Interviewer: The target is a bacterial DUF3168 domain-containing protein.

Target sequence: MTLLTDIANRLQADGHGITGTTLFIGRMPDSPDDCIAVYEYTGQAPLFTHDDTAPHIERPRFQIKVRNTSYATGRAAVESIYTGLAAIRNTTLTSAKYLWIMPLQQPFYLRRDDSERVEFAVNFECMKALSS

Starting binder: SMEKDMRKVHIALLYIALSLSRIIDEAEEQAKKDGKKKKENEEIARLSLEGLEHAMVAIYTVEDILIILHKLNN

Structure prediction before any mutation:
């Protein structure tokens, strides 16, 4: 819950969208044509979560999708999001301290739909400190 | 075993990263509070952040090694 809110608030603060209008959590509605969505991304490596002696650090993952009627605008948006989030180091976002946010791959093209809208995506893993 | 020893390395690096995070936060707070020592505390924060970045690279390297070791043992 708090992960996606932390990311959405940061994306809004960075000027990428407005939550509820052009930036959405957990869904991507049919309108507006140009929007951004943040999703939970599963596949956390269980190997690193089974040691009782490890400090309390969460390894959550999330996905950003960008939809746009312009390929160039959509590509620029997802690249800008990538650069901004990948630079996060030792930063307190709304609910937690993020030691590191790592992109899992470069931003990539997903598809073009029947309405000539393109979608791009990028996935991240966080080193989120368990505080508060 | 290599896997057991590497898990110890992993835990130690995680604690190092958390300690560096606390040092950065404290140095940044002191730089804002005490103008007489502002530059010294800003430099401590800068160097500690550089250290955190090195620790994180090491953590990911260790995790890659642990994945290999897990496959070898299963």
């Amino acid at each position: 819950m708090t992960l996606l809110t932390d990311i959405a608030n940061r994306l809004q603060a960075d000027g990428h969208g407005i939550t509820g209008t052009t930036l959405f959590i957990g869904r991507m509605p049919d309108s507006p044509d140009d929007c951004i969505a943040v999703y939970e991304y599963t596949g956390q490596a269980p190997l690193f979560t089974h040691d009782d002696t490890a400090p309390h650090i969460e390894r959550p993952r999330f996905q950003i999708k960008v939809r746009n009627t312009s390929y160039a605008t959509g590509r620029a948006a997802v690249e800008s999001i990538y650069t901004g989030l990948a630079a996060i180091r030792n930063t307190t976002l709304t609910s937690a301290k993020y030691l590191w946010i790592m992109p899992l791959q470069q931003p990539f093209y997903l598809r073009r739909d029947d309405s000539e809208r393109v979608e791009f995506a990028v996935n991240f893993e966080c080193m989120k400190a368990l505080s508060s | 075993s290599m896997e057991k020893d590497m898990r110890k390395v992993h835990i130690a690096l995680l604690y190092i990263a958390l300690s560096l995070s606390r040092i950065i936060d404290e140095a940044e707070e002191q730089a804002k509070k005490d103008g007489k020592k502002k530059k010294e505390n800003e430099e401590i924060a800068r160097l500690s952040l550089e250290g955190l970045e090195h620790a994180m690279v090491a953590i990911y390297t260790v995790e890659d090694i642990l994945i290999i070791l897990h496959k070898l043992n299963n």

Designer: Every structure and binding outcome here is computed rather than measured.

Interviewer: Is binding preserved with S21N+I24L+M56I in the binder?

Designer: No, predicted binding falls sharply. On helix 1, S21 hydrogen-bonds to target N90 and K97, and I24 touches N90. On helix 2, M56 lies against target W100 and M127. The variant has no reliable placement, so I can't apportion blame.

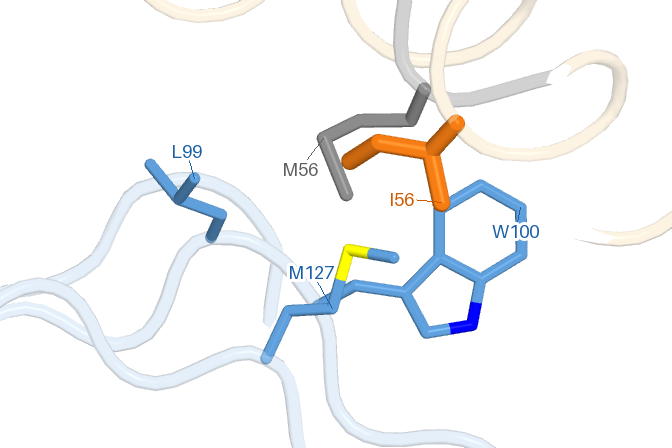
M56I near target L99, W100 and M127, with the old side chain gray, the new one orange and target residues blue. Dashes in these pictures mark polar contacts in a single prediction; only those that persist from model to model count as bonds in the text.

Interviewer: Is the effect of Y60F positive, negative or null?

Designer: Positive in the prediction, making this the incumbent. Without its hydroxyl, this helix 2 ring keeps target W100 and M102 but leaves M127, which binder L14 picks up. A less polar ring may suit these hydrophobic neighbors.

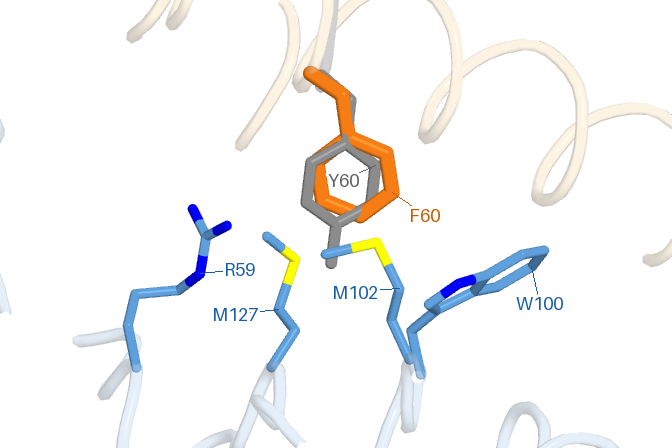
Y60F beside target W100, M102 and M127.

Interviewer: Would H10F+I11F+D25Q bind less well than the incumbent?

Designer: Yes, far less well, the model says, and it finds no convincing pose. On helix 1, H10 meets target F48, I11 meets A54, and D25 bonds to N90 and K97. Glutamine cannot keep the K97 salt bridge, and the new rings may crowd the target's loop.

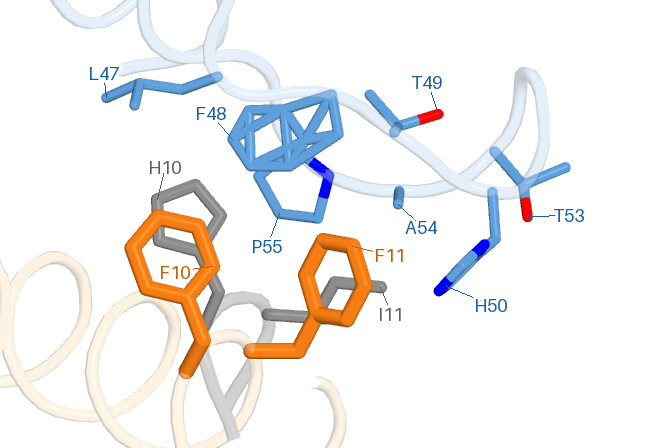
H10F and I11F near target F48 and A54.

Interviewer: Would L14Y+S21D be a gain or a loss?

Designer: A large predicted loss, with the docking uncertain. Binder L14 nestles against target P55, I57 and M127, where tyrosine may be too bulky. Aspartate could also disturb the serine's hydrogen bonds.

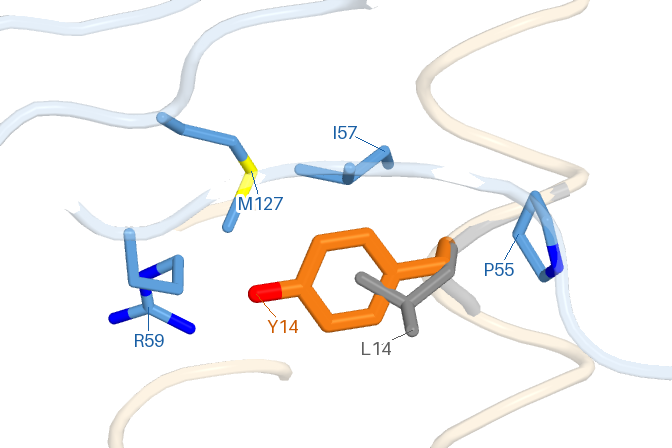
L14Y laid onto the earlier pose, near target P55, I57 and M127.

Interviewer: Does S21E+I59D do anything to binding?

Designer: Yes, it greatly weakens predicted binding and leaves no dependable pose. Binder I59, on helix 2, only grazes target M127, but a charge beside that hydrophobic residue could be costly. Glutamate may also be too long for the serine's place.

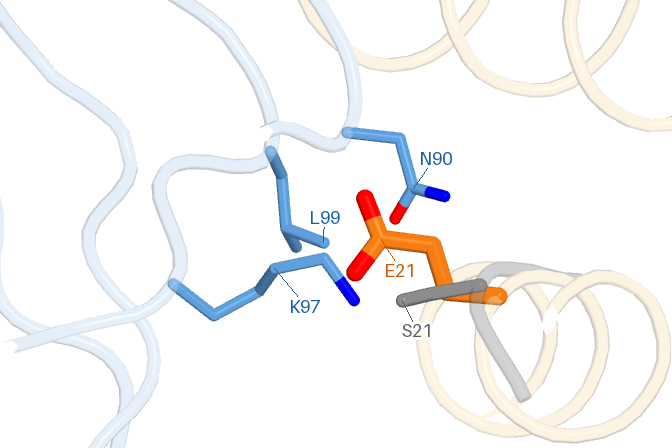
S21E laid onto the earlier pose, near target N90 and K97.

Interviewer: Is binding preserved with E53R?

Designer: No, it's predicted to drop. Both side chains reach target W100 from helix 2, but binder L14 loses target M127 and binder Y15 loses A54. Target R89 is nearby, so charge repulsion is plausible.

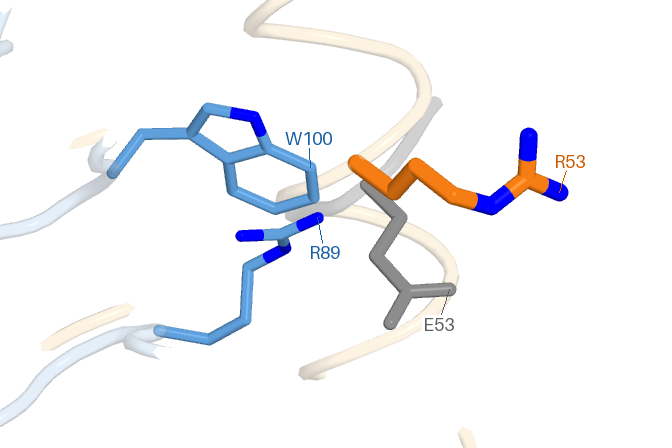
E53R near target R89 and W100.

Interviewer: What is the effect of S21V+E63M?

Designer: Strongly negative in the model, which cannot settle on a pose. Valine lacks the serine's hydrogen-bonding hydroxyl. Binder E63, on helix 2, touches target F48 and forms a salt bridge with R59, which methionine cannot do. Either loss could matter.

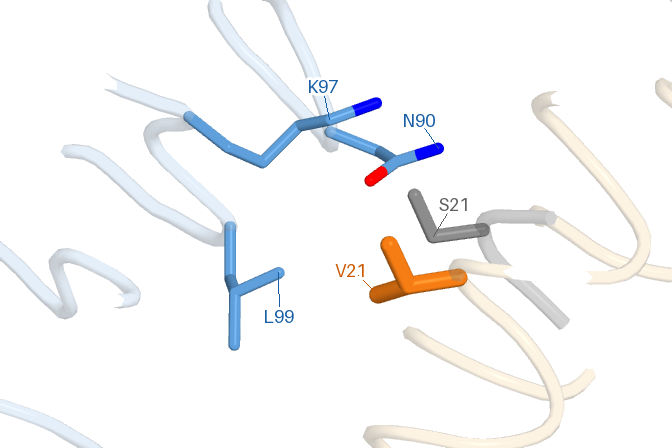
S21V near target N90 and K97.

Interviewer: Would Y15T+E63N bind less well?

Designer: Yes, much less well by prediction. On helix 1, Y15 hydrogen-bonds to the backbone of target T53 and covers A54 and P55, while the shorter threonine makes no lasting contact. Binder N63 hydrogen-bonds to target R59 but gives up the salt bridge and F48.

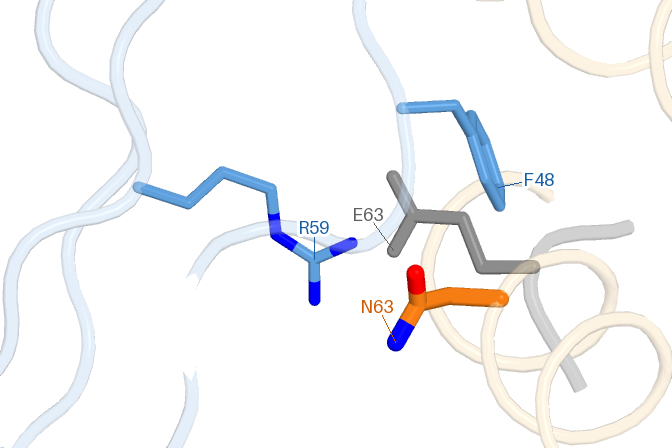
E63N near target F48 and R59.

Interviewer: Is L52H+F60W a gain or a loss?

Designer: A heavy computed loss, without a trustworthy pose. Binder L52, on helix 2, just brushes target N90 and L99, and histidine makes that spot more polar. Tryptophan may be too large beside target W100 and M102.

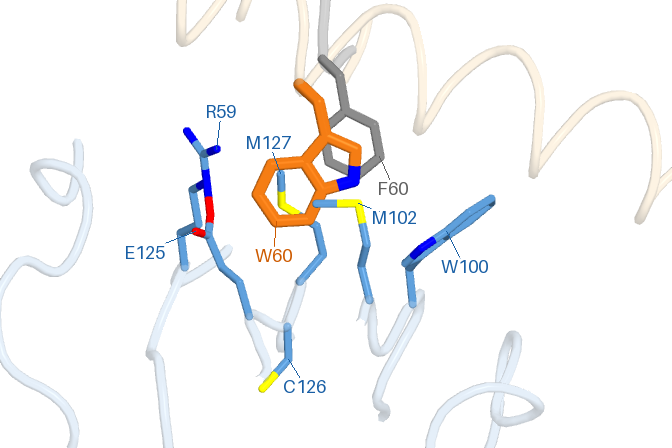
F60W near target W100 and M102.

Interviewer: Does L66A do anything?

Designer: Yes, it weakens predicted binding a great deal. Alanine still touches target F48 from helix 2, but binder E63 loses F48, and binder L14 and Y15 each lose a partner. Leucine's bulk probably helps seat the binder against that ring.

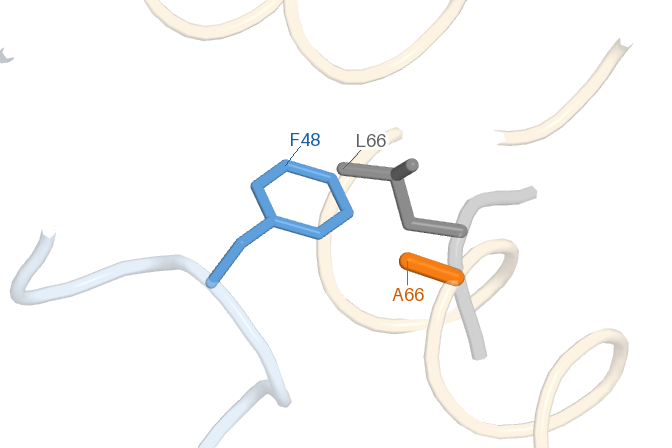
L66A beside target F48.

Interviewer: Does binding survive I11M+Y15A+L52E?

Designer: It's greatly reduced in the model, and the binder shifts. Binder M11 moves to target T49 and H50, A15 to T49, and E52 touches N90. The tyrosine's backbone hydrogen bond disappears, as does the one from binder D25 to target N90. Losing the ring may unmoor helix 1, though that change isn't isolated.

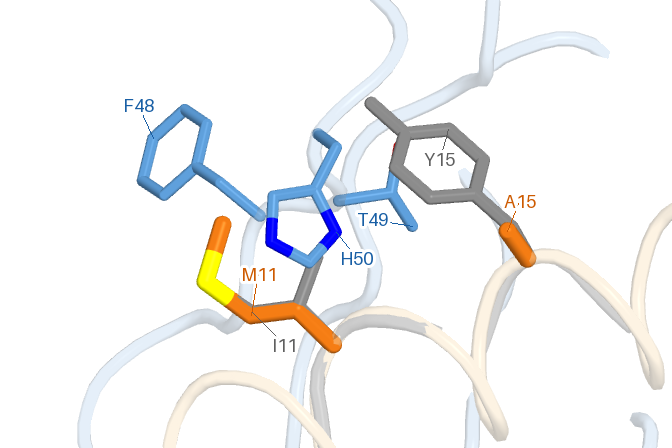
I11M and Y15A near target T49 and H50, with the old binder laid onto the new pose.

Interviewer: What effect does S21D+E63P+L66D have?

Designer: A very negative one, computationally, with no credible pose. The serine is replaced again, proline removes the salt bridge to target R59 and may kink helix 2, and aspartate puts a charge where leucine met target F48.

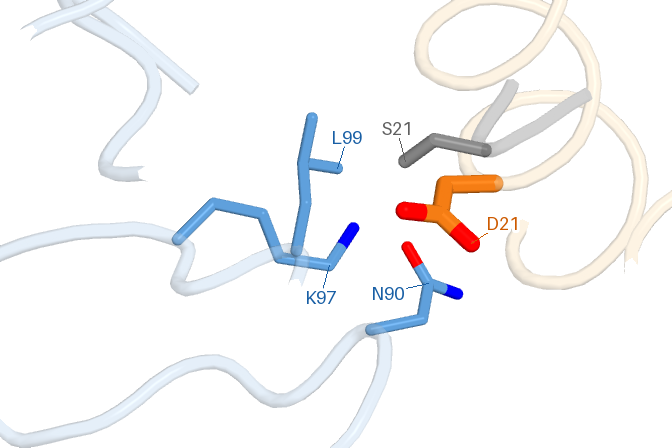
S21D laid onto the earlier pose, near target N90 and K97.

Interviewer: Would E53D+M56R bind less well?

Designer: No, it's predicted to bind better and becomes the incumbent, retaining F60. Binder D53 leaves target W100 for a salt bridge with R89. Binder R56 drops target M127 but stays against W100, whose ring can favor a positive neighbor. Binder L49 and L52 gain target R89 and W100, respectively. The credit belongs to the pair.

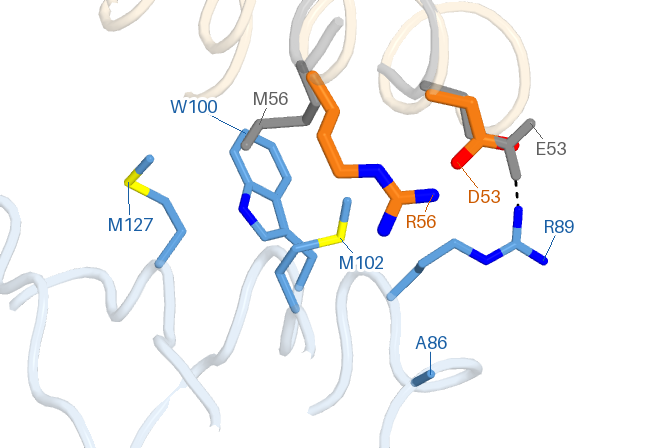
E53D and M56R near target R89, W100 and M127.

Interviewer: Is R7H+L18M a gain or a loss?

Designer: Neither, by prediction, so the incumbent stays. On helix 1, H7 trades a backbone hydrogen bond with target L47 for contact with H50, and M18 trades target P55 and I57 for A129. Binder H10 and I11 also engage target H50, perhaps compensating.

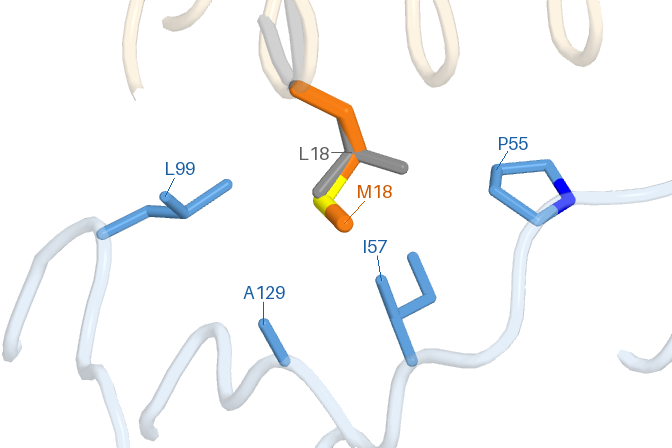
L18M near target P55, I57 and A129.

Interviewer: Does M2Q+E26K+F60Y do anything?

Designer: Yes, it strengthens predicted binding, and all three carry forward. Binder positions 2 and 26, on helix 1, make no sustained target contact before or after. The restored Y60 keeps target W100 and M102 and now hydrogen-bonds to W100. Removing this hydroxyl helped earlier, so its value may depend on neighbors such as binder R56, though the other changes could contribute.

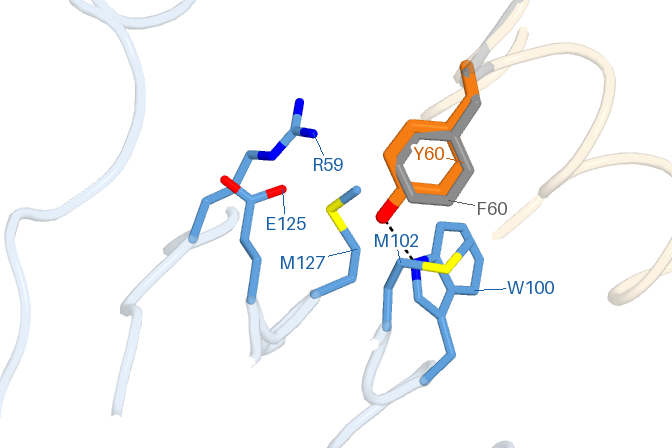
F60Y beside target W100 and M102.

Interviewer: Is binding preserved with V9I+R22K+I67E?

Designer: Yes, essentially preserved in the model, and the incumbent stands. On helix 1, position 9 stays off the target and K22 only skims target S132. On helix 2, E67 gives up the isoleucine's contact with target F48, which therefore seems dispensable.

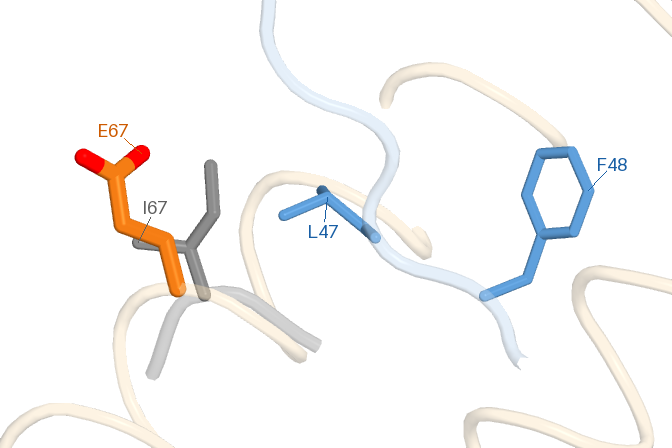
I67E near target L47 and F48.

Interviewer: Is the effect of E63F positive, negative or null?

Designer: Negative, as modelled. The ring touches target P46 and R59 but forfeits the salt bridge and F48. Binder R7 also loses its hydrogen bond to target L47, and binder H10 loses F48. A new bond from binder Y60 to target E125 apparently doesn't compensate.

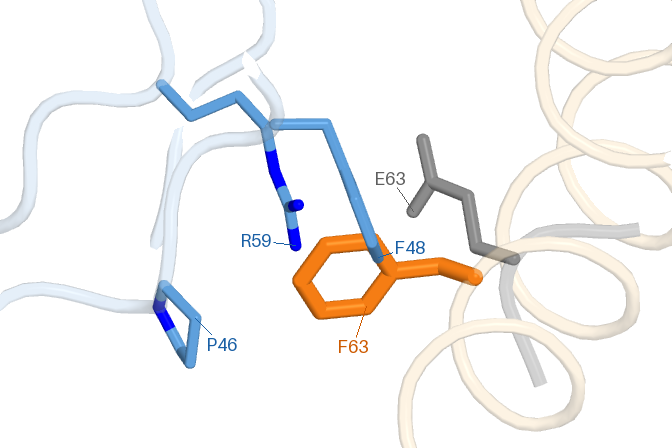
E63F near target P46, F48 and R59.

Interviewer: Would L18M+R56V+I59L bind less well?

Designer: Yes, far less well in the prediction. Binder M18 keeps target P55, I57 and L99 and adds A129. Binder V56 keeps target W100 and adds M127, while L59 moves from W100 to M127. Yet binder R7, H10 and I11 lose interactions with the target's loop. Helix 2 repacking may pull them away, but no single cause is established.

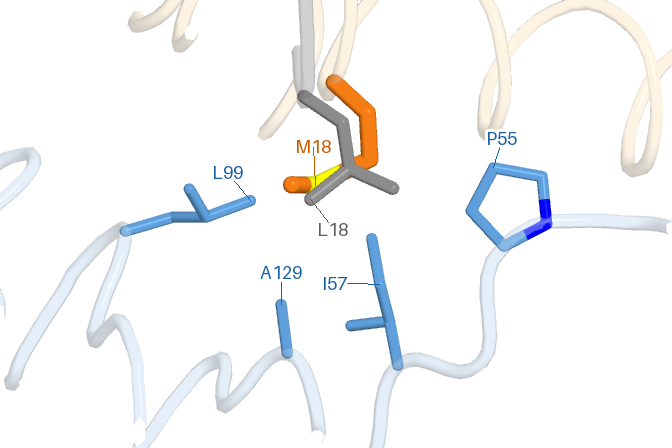
L18M near target P55, I57, L99 and A129.

Interviewer: Which design is best overall?

Designer: The incumbent, M2Q+E26K+E53D+M56R relative to the start, with far better predicted binding and a confidently modelled interface.

Its sequence: SQEKDMRKVHIALLYIALSLSRIIDKAEEQAKKDGKKKKENEEIARLSLEGLDHARVAIYTVEDILIILHKLNN

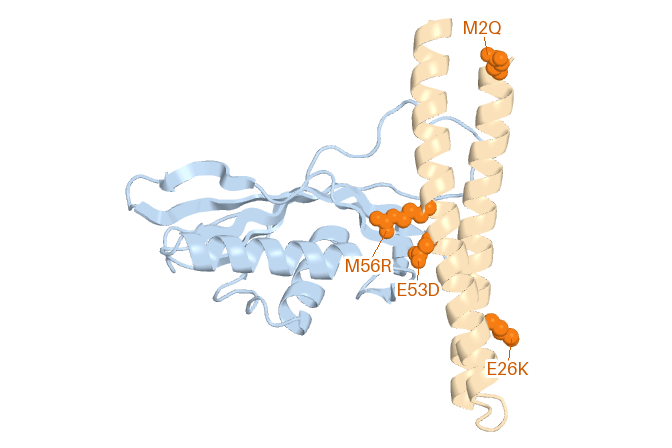
The final complex, with the target pale blue, the binder pale orange and side chains differing from the start as orange spheres.

Interviewer: What does this target want from a binder?

Designer: On helix 1, the predictions favor leucines at 14 and 18 against target P55 and I57, Y15 reaching the T53 backbone, and small, polar S21 with acidic D25 at target N90 and K97. That evidence comes from combined changes.

On helix 2, they favor D53 facing target R89, together with R56 and a tyrosine or phenylalanine at 60 against W100. They also favor E63 paired with target R59 and a substantial hydrophobic side chain, L66, against F48. Binder positions 7 and 67 look more tolerant.

They argue against a positive charge at 53, shrinking 66 or losing the acid at 63. Less certainly, they disfavor replacing S21, shortening Y15 or enlarging 60 to tryptophan.